Residue replacements in a two-helix minibinder for a putative lipoprotein from Teredinibacter turnerae

The target was a putative lipoprotein from the bacterium Teredinibacter turnerae, and the binder was a minibinder of 67 residues. The structures were computed, and so was the direction of every binding change; no measurement has confirmed either.

Target sequence: MNIARKATTILLPLFTSIVLLGCNGDNKDHSTKELDEARAIWSKANLSYYQFTYRRFCFCPQTEALIIEVQNNQVTSAFYTPSGTYLSDEELAYVQNIDELFDTIEELIVDQADEVTVIYNSTYGYPEQVDVDLYKNAIDDEFTLNITDFNPIQI
Starting binder sequence: PPPPLNEEDLAAYMKIFSRMLRRVAERREERGGGGDDDDDERDEEALRRAMAFLANILLYYLRQQRQ

Modelled complex:
């Protein structure tokens, strides 16, 4: 009777969760760590000229996707697609670049939202998709932010 | 006029609705199933509004496909 040996690889990765003793310690620390890691990738890429498409989804009045151009870390133009309507300079003041989006997501994770889930781009680290549930006791305040068609602009 | 919709947009709306359903179920489980009637009524009204919005989105999408 032949004894069949199966190679059983037992991986015991002890992911010791670091429990921070504090007012807001448990799940938000993991989200903040993930954000910090993605921001480091984004900062290492050192991109100051780029374009991307921004869309927000919610059960609320809808707007078109916005194509945003960033030059020297400043938003210099944005227009709706497919209509092609450009934002005025006054409207541009409210449009975020990727660094500002990271800051907004951090505020949501730490202070403002009940739950935030983010998918980060593996190459550049920027947020691709942000799912937000603002209040635990409300269900009609949820939204999703999408960034698509990201392109570094070569000078 | 409302923005045009593609299949990815529909999927995004459906994902949000699925999260709303999950959140309602979680809230009822936390309340032990026999919780405050005001909370259940508020959740049901919010779901009805979301379903009406989603139905309009789907109807708009279908009308686009016929053009």
């Amino acid at each position: 009777m032949n004894i069949a040996r199966k190679a059983t690889t037992i991986l015991l990765p002890l992911f010791t969760s670091i429990v921070l003793l504090g007012c807001n310690g448990d799940n938000k620390d993991h989200s903040t760590k993930e954000l910090d890691e993605a921001r480091a990738i984004w900062s290492k890429a050192n991109l100051s000229y780029y374009q991307f498409t921004y869309r927000r989804f919610c059960f609320c009045p809808q707007t078109e996707a916005l194509i945003i151009e960033v030059q020297n870390n400043q938003v210099t133009s944005a227009f709706y697609t497919p209509s092609g309507t450009y934002l005025s300079d006054e409207e541009l003041a409210y449009v975020q670049n990727i660094d500002e989006l990271f800051d907004t997501i951090e505020e949501l994770i730490v202070d403002q939202a009940d739950e935030v889930t983010v998918i980060y781009n593996s190459t550049y680290g920027y947020p691709e998709q942000v799912d937000v549930d603002l209040y635990k006791n409300a269900i009609d305040d949820e939204f999703t932010l999408n960034i698509t068609d990201f392109n570094p602009i070569q000078i | 006029p409302p923005p045009p919709l593609n299949e990815e947009d529909l999927a995004a709306y459906m994902k949000i609705f699925s999260r709303m359903l999950r959140r309602v179920a979680e809230r009822r489980e936390e309340r032990g199933g026999g919780g405050d009637d005001d909370d259940d009524e508020r959740d049901e009204e919010a779901l009805r509004r979301a379903m009406a919005f989603l139905a309009n989105i789907l109807l708009y999408y279908l009308r686009q496909q016929r053009q």

The site on the target had three kinds of surface. F57 and F59, with I139 nearby, made a greasy patch. D114, E115, D131, D133, D140 and E142 supplied negative charge. Q62, T63, E64 and P82 formed a mostly polar edge, with R55 close by. The binder had a short proline-rich loop, then helix 1, a glycine- and aspartate-rich linker, and helix 2. In the starting model, helix 1 made most of the contacts, helix 2 added several around F59 and I139, and the loop reached the polar edge. Each mutant below was compared with the best design so far.

1. The first mutant carried I16H and M20V, both in helix 1. In the starting design, I16 lay against the target's F57 and F59, and M20 against F59 and I139. The pair is predicted to be deleterious, so the starting design was kept. The model gave no reliable placement for the mutant, so its new contacts cannot be read. Histidine is more polar than isoleucine, and valine is smaller than methionine, so both may have suited the greasy patch less well.

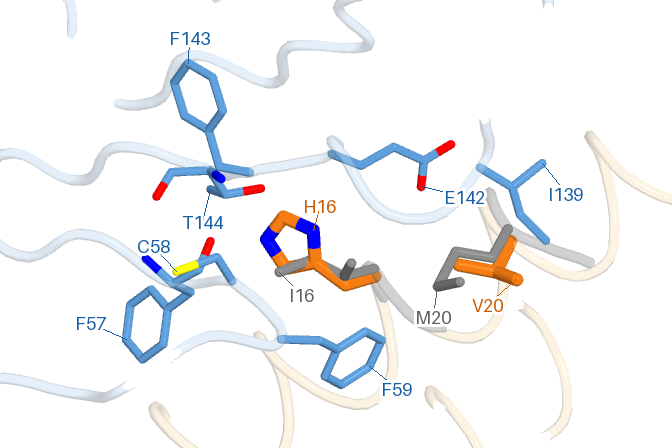
Close-up of I16H and M20V laid onto the earlier design's pose, with the old side chains gray, the new ones orange and target residues including F57, F59 and I139 blue. Here and below, any dashes link polar atoms that lie close in one sampled model; only those that persist from model to model count as bonds in the text.

2. The same two positions were replaced again in the starting design, this time with I16M and M20Y. The old contacts were those just described. This pair is expected to help, and the mutant became the best design so far. M16 touched F57, C58, F59 and E142, while Y20 kept F59 and I139 and added E142. Some contacts elsewhere were lost, among them Y13 with F59 and V24 with I139. A likely reason is that the long, greasy methionine covered more of the patch, though the two replacements were not separated.

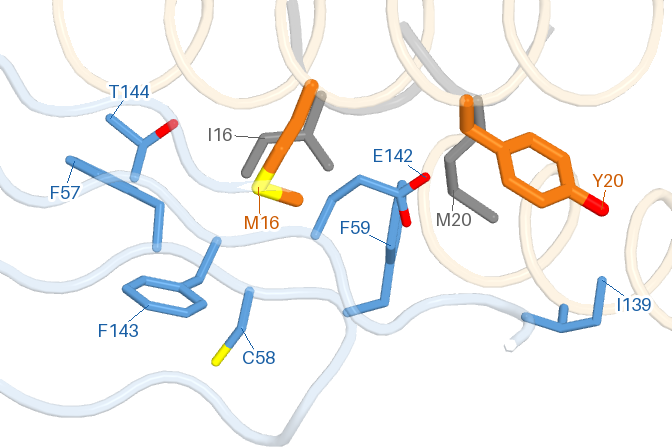
Close-up of I16M and M20Y beside F57, C58, F59, I139 and E142 of the target.

3. The next mutant combined P3D in the loop with R19V in helix 1. P3 rested against Q62, T63 and E64. R19 formed salt bridges with D131 and D133, and also hydrogen-bonded to T144 and to the backbone of V132 and F143. The pair is predicted to be strongly harmful, and the best design so far was unchanged. No dependable pose was obtained. The charges offer a plausible reason: D3 would bring a negative charge near E64, and V19 would remove a positive one from beside two aspartates.

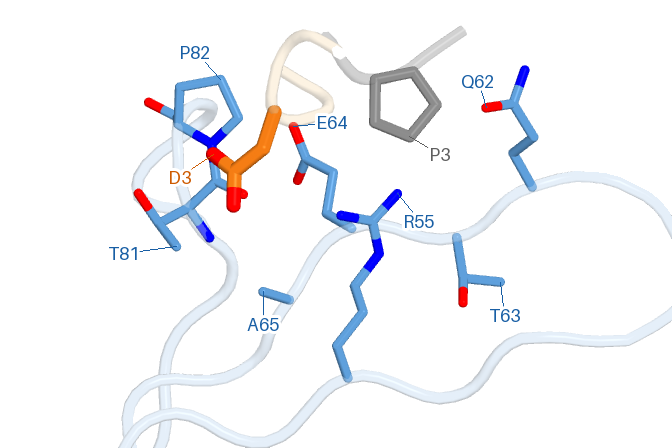
Close-up of P3D laid onto the earlier design's pose, near Q62, T63, E64 and P82 of the target.

4. This mutant carried R23K in helix 1 and D43N in helix 2. R23 formed salt bridges with D114, D133 and E142 and hydrogen-bonded to the backbone of Y135 and K136. D43 made only slight contact with I139. The mutant is less likely to bind, by the model, and was not carried forward. Its interface could not be read with confidence. Lysine keeps the positive charge, so loss of charge is not the explanation; it can, however, form fewer hydrogen bonds than arginine, which may matter at so well-connected a position.

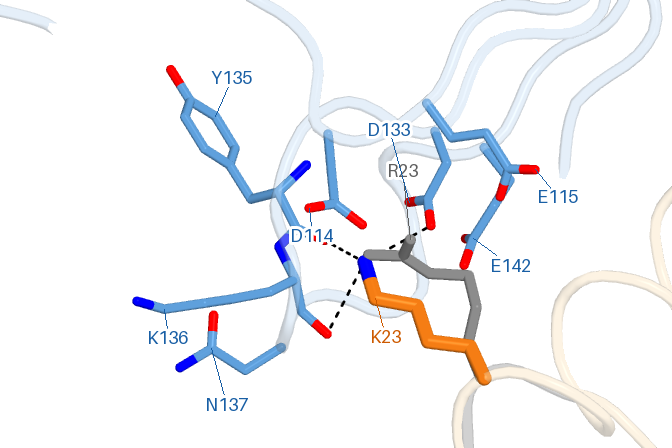
Close-up of R23K near D114, E115, D133, Y135, K136 and E142 of the target.

5. R23K was tried again, now alongside P4G in the loop. R23 had the contacts given above, and P4 sat against the target's P82. The pair is expected to hurt badly, so the best design so far stayed in place. Again no trustworthy pose emerged. The predicted loss was larger than when R23K came with D43N, which hints that P4G did harm of its own. Glycine has no side chain to offer P82 and is more flexible than proline.

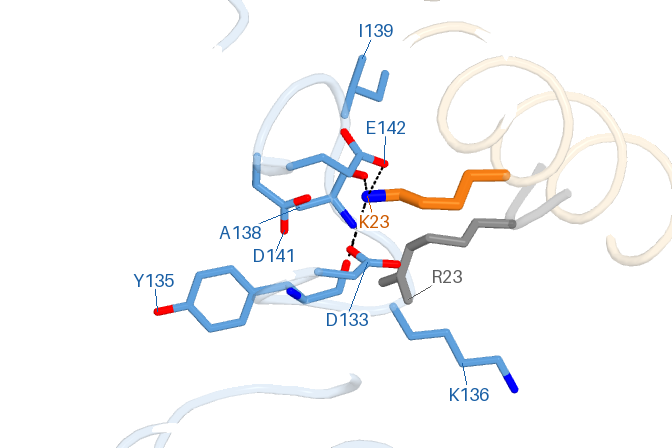
Close-up of R23K near D133, Y135, K136 and E142 of the target.

6. Here the replacements were L5T in the loop and E30K in helix 1. L5 made slight contact with R55 and Q62, and E30 with K136. By the model, this mutant is much less likely to bind, and it was set aside. Its placement was uncertain. K30 would put a second positive charge near K136, which may have contributed, but contacts this slight do not explain so large a predicted loss.

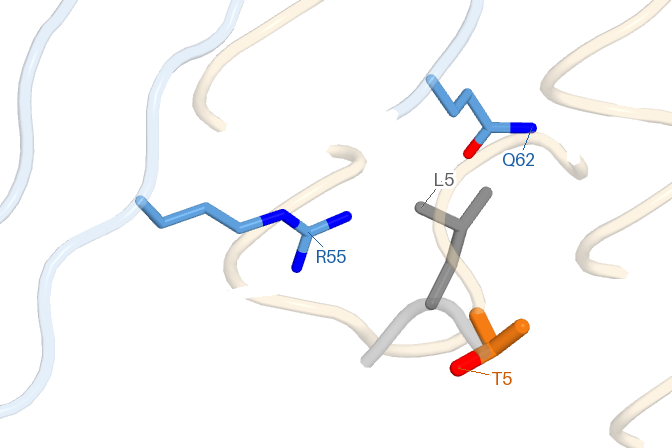
Close-up of L5T laid onto the earlier design's pose, near R55 and Q62 of the target.

7. This mutant carried A12M in helix 1 and A46S in helix 2. A12 touched F57, and A46 touched I139. The pair is predicted to be beneficial, and the mutant became the best design so far. M12 still met F57 and now reached Q129 and T144 as well, while S46 kept only a light contact with I139. Elsewhere, R27 gained a hydrogen bond to N137, while F17 lost its contact with F59. The longer side chain at position 12 is the likelier source of the gain, although A46S was not tested apart from it.

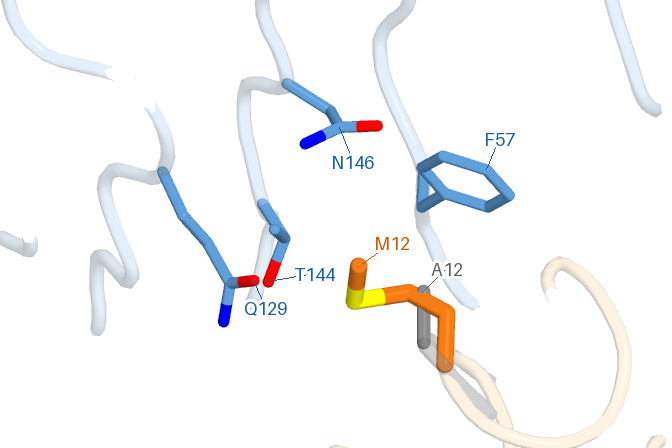
Close-up of A12M near F57, Q129, T144 and N146 of the target.

8. The loop was revisited with P3T, together with R22Y in helix 1. P3 lay against Q62, T63 and E64, and R22 formed a salt bridge with E115. The mutant is predicted to be harmful, and the best design so far was kept. T3 retained only E64, Y22 had no lasting contact with the target, and R27 lost its hydrogen bond to N137. Tyrosine carries no positive charge to pair with E115, which may account for part of the result.

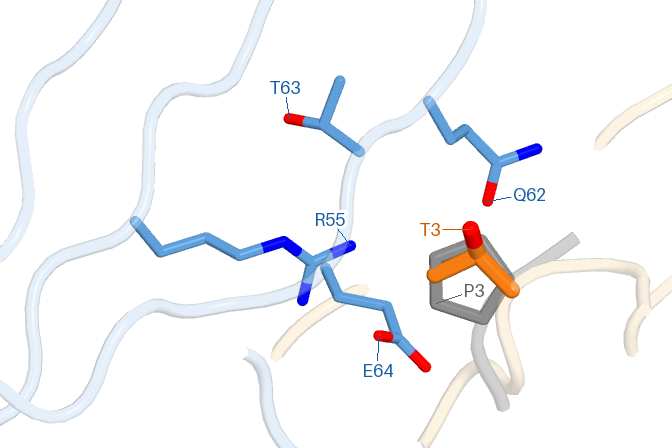
Close-up of P3T near R55, Q62, T63 and E64 of the target.

9. Next came R27I in helix 1 with S46A in helix 2, the latter restoring the starting residue. R27 lay against K136 and N137 and hydrogen-bonded to N137; S46 touched I139 lightly. This pair is expected to hurt, and it was not adopted. I27 made only slight contact with K136 and I139, and A46 touched I139 much as S46 had. R19 gained a hydrogen bond to T144, evidently not enough to compensate. Isoleucine's side chain cannot hydrogen-bond, which probably explains the lost link to N137.

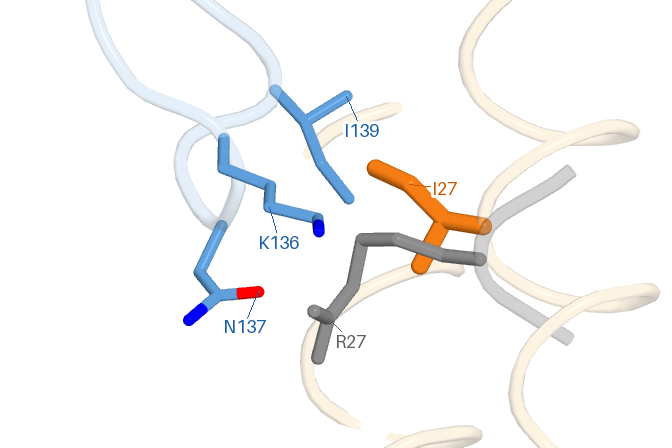
Close-up of R27I near K136, N137 and I139 of the target.

10. Two helix 1 positions changed in this mutant, with Y20K and E26R. Y20 touched I139 and E142, and E26 had no steady contact with the target. The mutant is more likely to bind, by the model, and became the best design so far. K20 formed a salt bridge with E142, and R26 formed one with E115. A50 and L54 both gained contact with F59, while R27 lost N137 and E30 lost its salt bridge with K136. Placing positive charges opposite acidic residues is the probable reason, with the credit shared between the two.

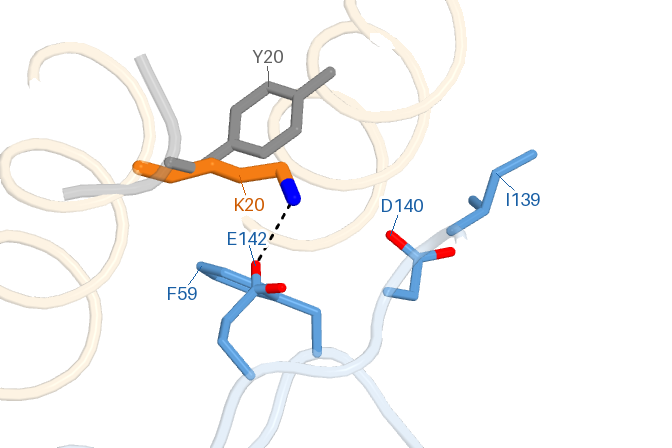
Close-up of Y20K near F59, I139, D140 and E142 of the target.

11. The loop position changed once more, to P3I, paired with D40A near the start of helix 2. P3 touched Q62, T63 and E64, and D40 had no steady target contact. The pair is predicted to be neutral, and the best design so far was retained. I3 touched the same three residues as P3, and A40 remained without a partner. Unchanged contacts fit an unchanged prediction.

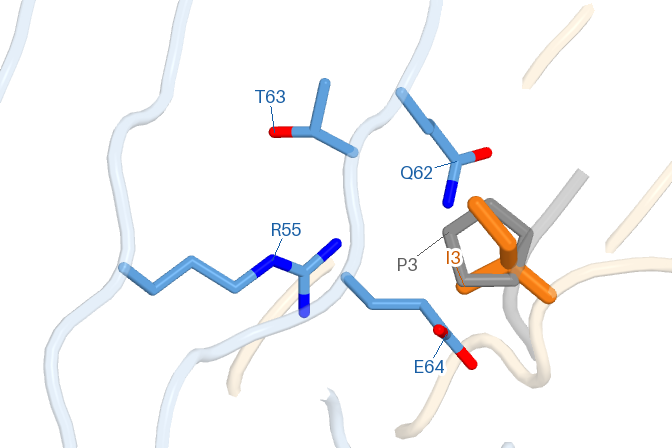
Close-up of P3I near R55, Q62, T63 and E64 of the target.

12. Both replacements here, R19F and R23L, removed an arginine from helix 1. R19 formed a salt bridge with D131, and R23 formed one with D114 while also lying against D133. The model expects this mutant to be far less likely to bind, and it was rejected. F19 moved to E115, and L23 touched E115 and D133. R26 and R27 picked up salt bridges with D114 and D133, yet the prediction remained poor. The likely reason is that two uncharged side chains were left facing acidic residues.

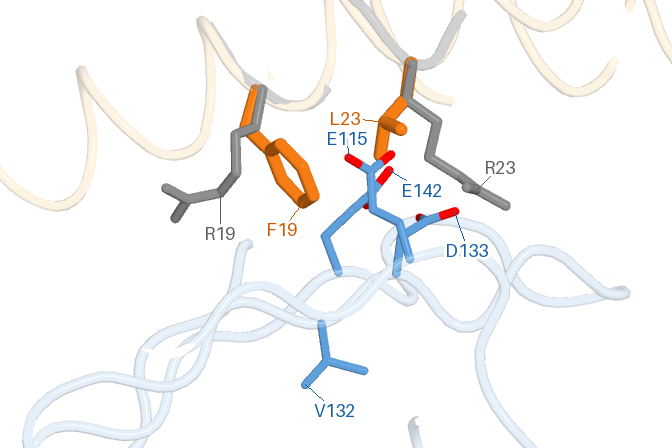
Close-up of R19F and R23L, with the old binder laid onto the new pose, near E115, V132, D133 and E142 of the target.

13. This mutant carried R42S and F53I, both in helix 2. R42 made slight contact with N137 and I139, and F53 lay against F59 and C60. The pair is predicted to be deleterious, and the best design so far did not change. S42 kept the same slight contacts, but I53 held only F59. L54 also lost F59 and I57 lost Q62, while Y13 gained Q62. Since position 42 looked much the same, the smaller, non-aromatic side chain at 53 is the more likely cause.

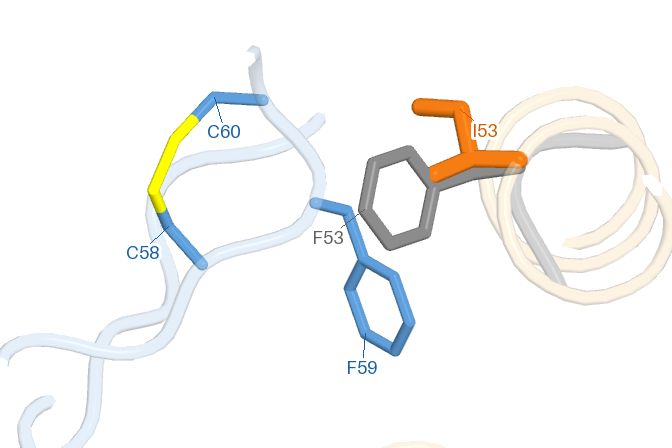
Close-up of F53I near C58, F59 and C60 of the target.

14. The greasy patch was tried with larger residues, M16W in helix 1 and A50M in helix 2. M16 touched F57, C58, F59, E142, F143 and T144, and A50 touched F59. The mutant is predicted to be severely harmful, and the best design so far was kept. The model could not place it reliably. Both new side chains are bulkier than the old ones, so crowding is possible, but the contacts cannot confirm it.

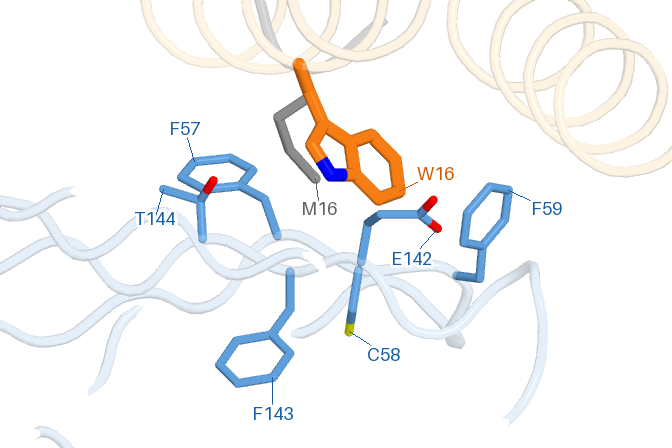
Close-up of M16W near F57, C58, F59, E142, F143 and T144 of the target.

15. Here M12R and R23A were combined in helix 1. M12 touched F57, Q129 and T144, and R23 formed a salt bridge with D114 and lay against D133. The pair is expected to hurt, and it was not carried forward. R12 kept only F57, and A23 had just a light contact with D133. R27 gained a salt bridge with D133 and contact with Y135, which did not rescue the prediction. Alanine has no charge to offer D114, a probable part of the loss.

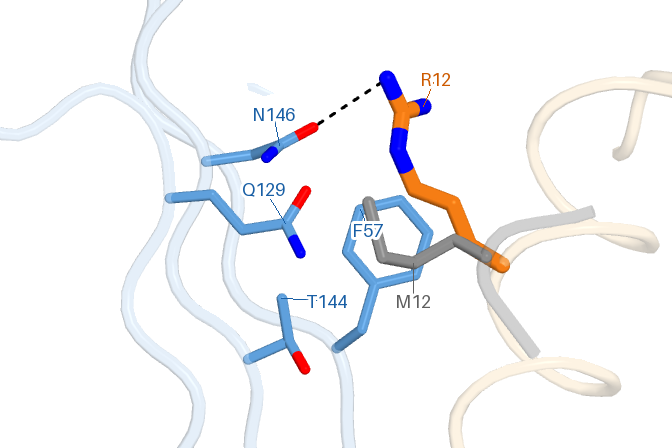
Close-up of M12R near F57, Q129, T144 and N146 of the target.

16. P3I returned, this time with Y60R near the end of helix 2. P3 touched Q62, T63 and E64, and Y60 had slight contact with Q62. The mutant is predicted to be helpful, and it replaced the best design so far. I3 kept all three of its neighbors, and R60 formed a hydrogen bond to Q62. R27 gained Y135, while I57 lost Q62. P3I had looked neutral beside D40A, so Y60R may be the larger contributor, but neither was tested alone.

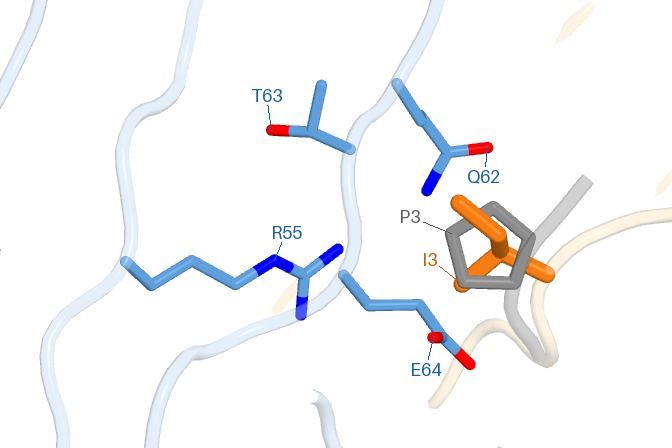
Close-up of P3I near R55, Q62, T63 and E64 of the target.

The last mutant was the overall best. It differed from the starting design by P3I, A12M, I16M, M20K, E26R, A46S and Y60R, and is predicted to bind far better.

Final binder sequence: PPIPLNEEDLAMYMKMFSRKLRRVARRREERGGGGDDDDDERDEESLRRAMAFLANILLRYLRQQRQ

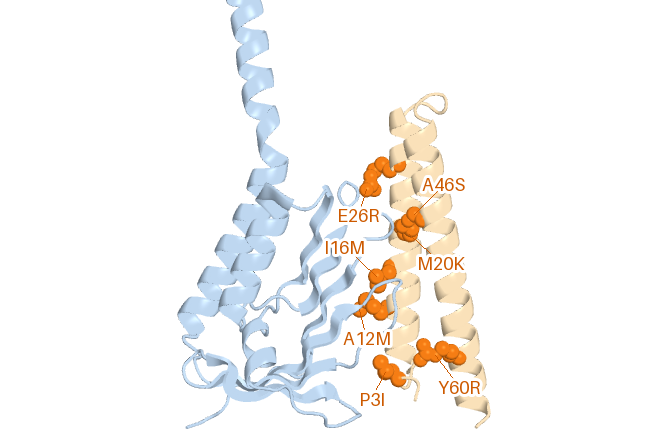
The whole final complex, with the target pale blue, the binder pale orange and the side chains that differ from the start shown as orange spheres.

What this target wants from a binder, as far as the predictions go, is a greasy center and a positively charged surround. Around F57 and F59, they favor methionine at binder positions 12 and 16 and phenylalanine at 53. Histidine or tryptophan at 16, arginine at 12 and isoleucine at 53 all appeared in mutants that fared worse, each with a second replacement.

Facing the target's acidic residues, the predictions favor arginine at 19, 23 and 26 and lysine at 20. Position 23 gave the most consistent signal: lysine, leucine and alanine all came with predicted losses, though never alone. Valine and phenylalanine at 19 came with large ones. Arginine is also the safer choice at 22 and 27, on the evidence of one paired replacement each. R49 formed a salt bridge with D140 in the final model, but it was never varied.

At the polar edge, proline or isoleucine at 3 is favored over aspartate or threonine, proline at 4 over glycine, and arginine at 60 over tyrosine. The main things to avoid are removing positive charge opposite the acidic residues, adding negative charge near E64, and assuming that more bulk on the greasy patch is better. Because the replacements were made in pairs, each of these lessons would be worth testing one residue at a time.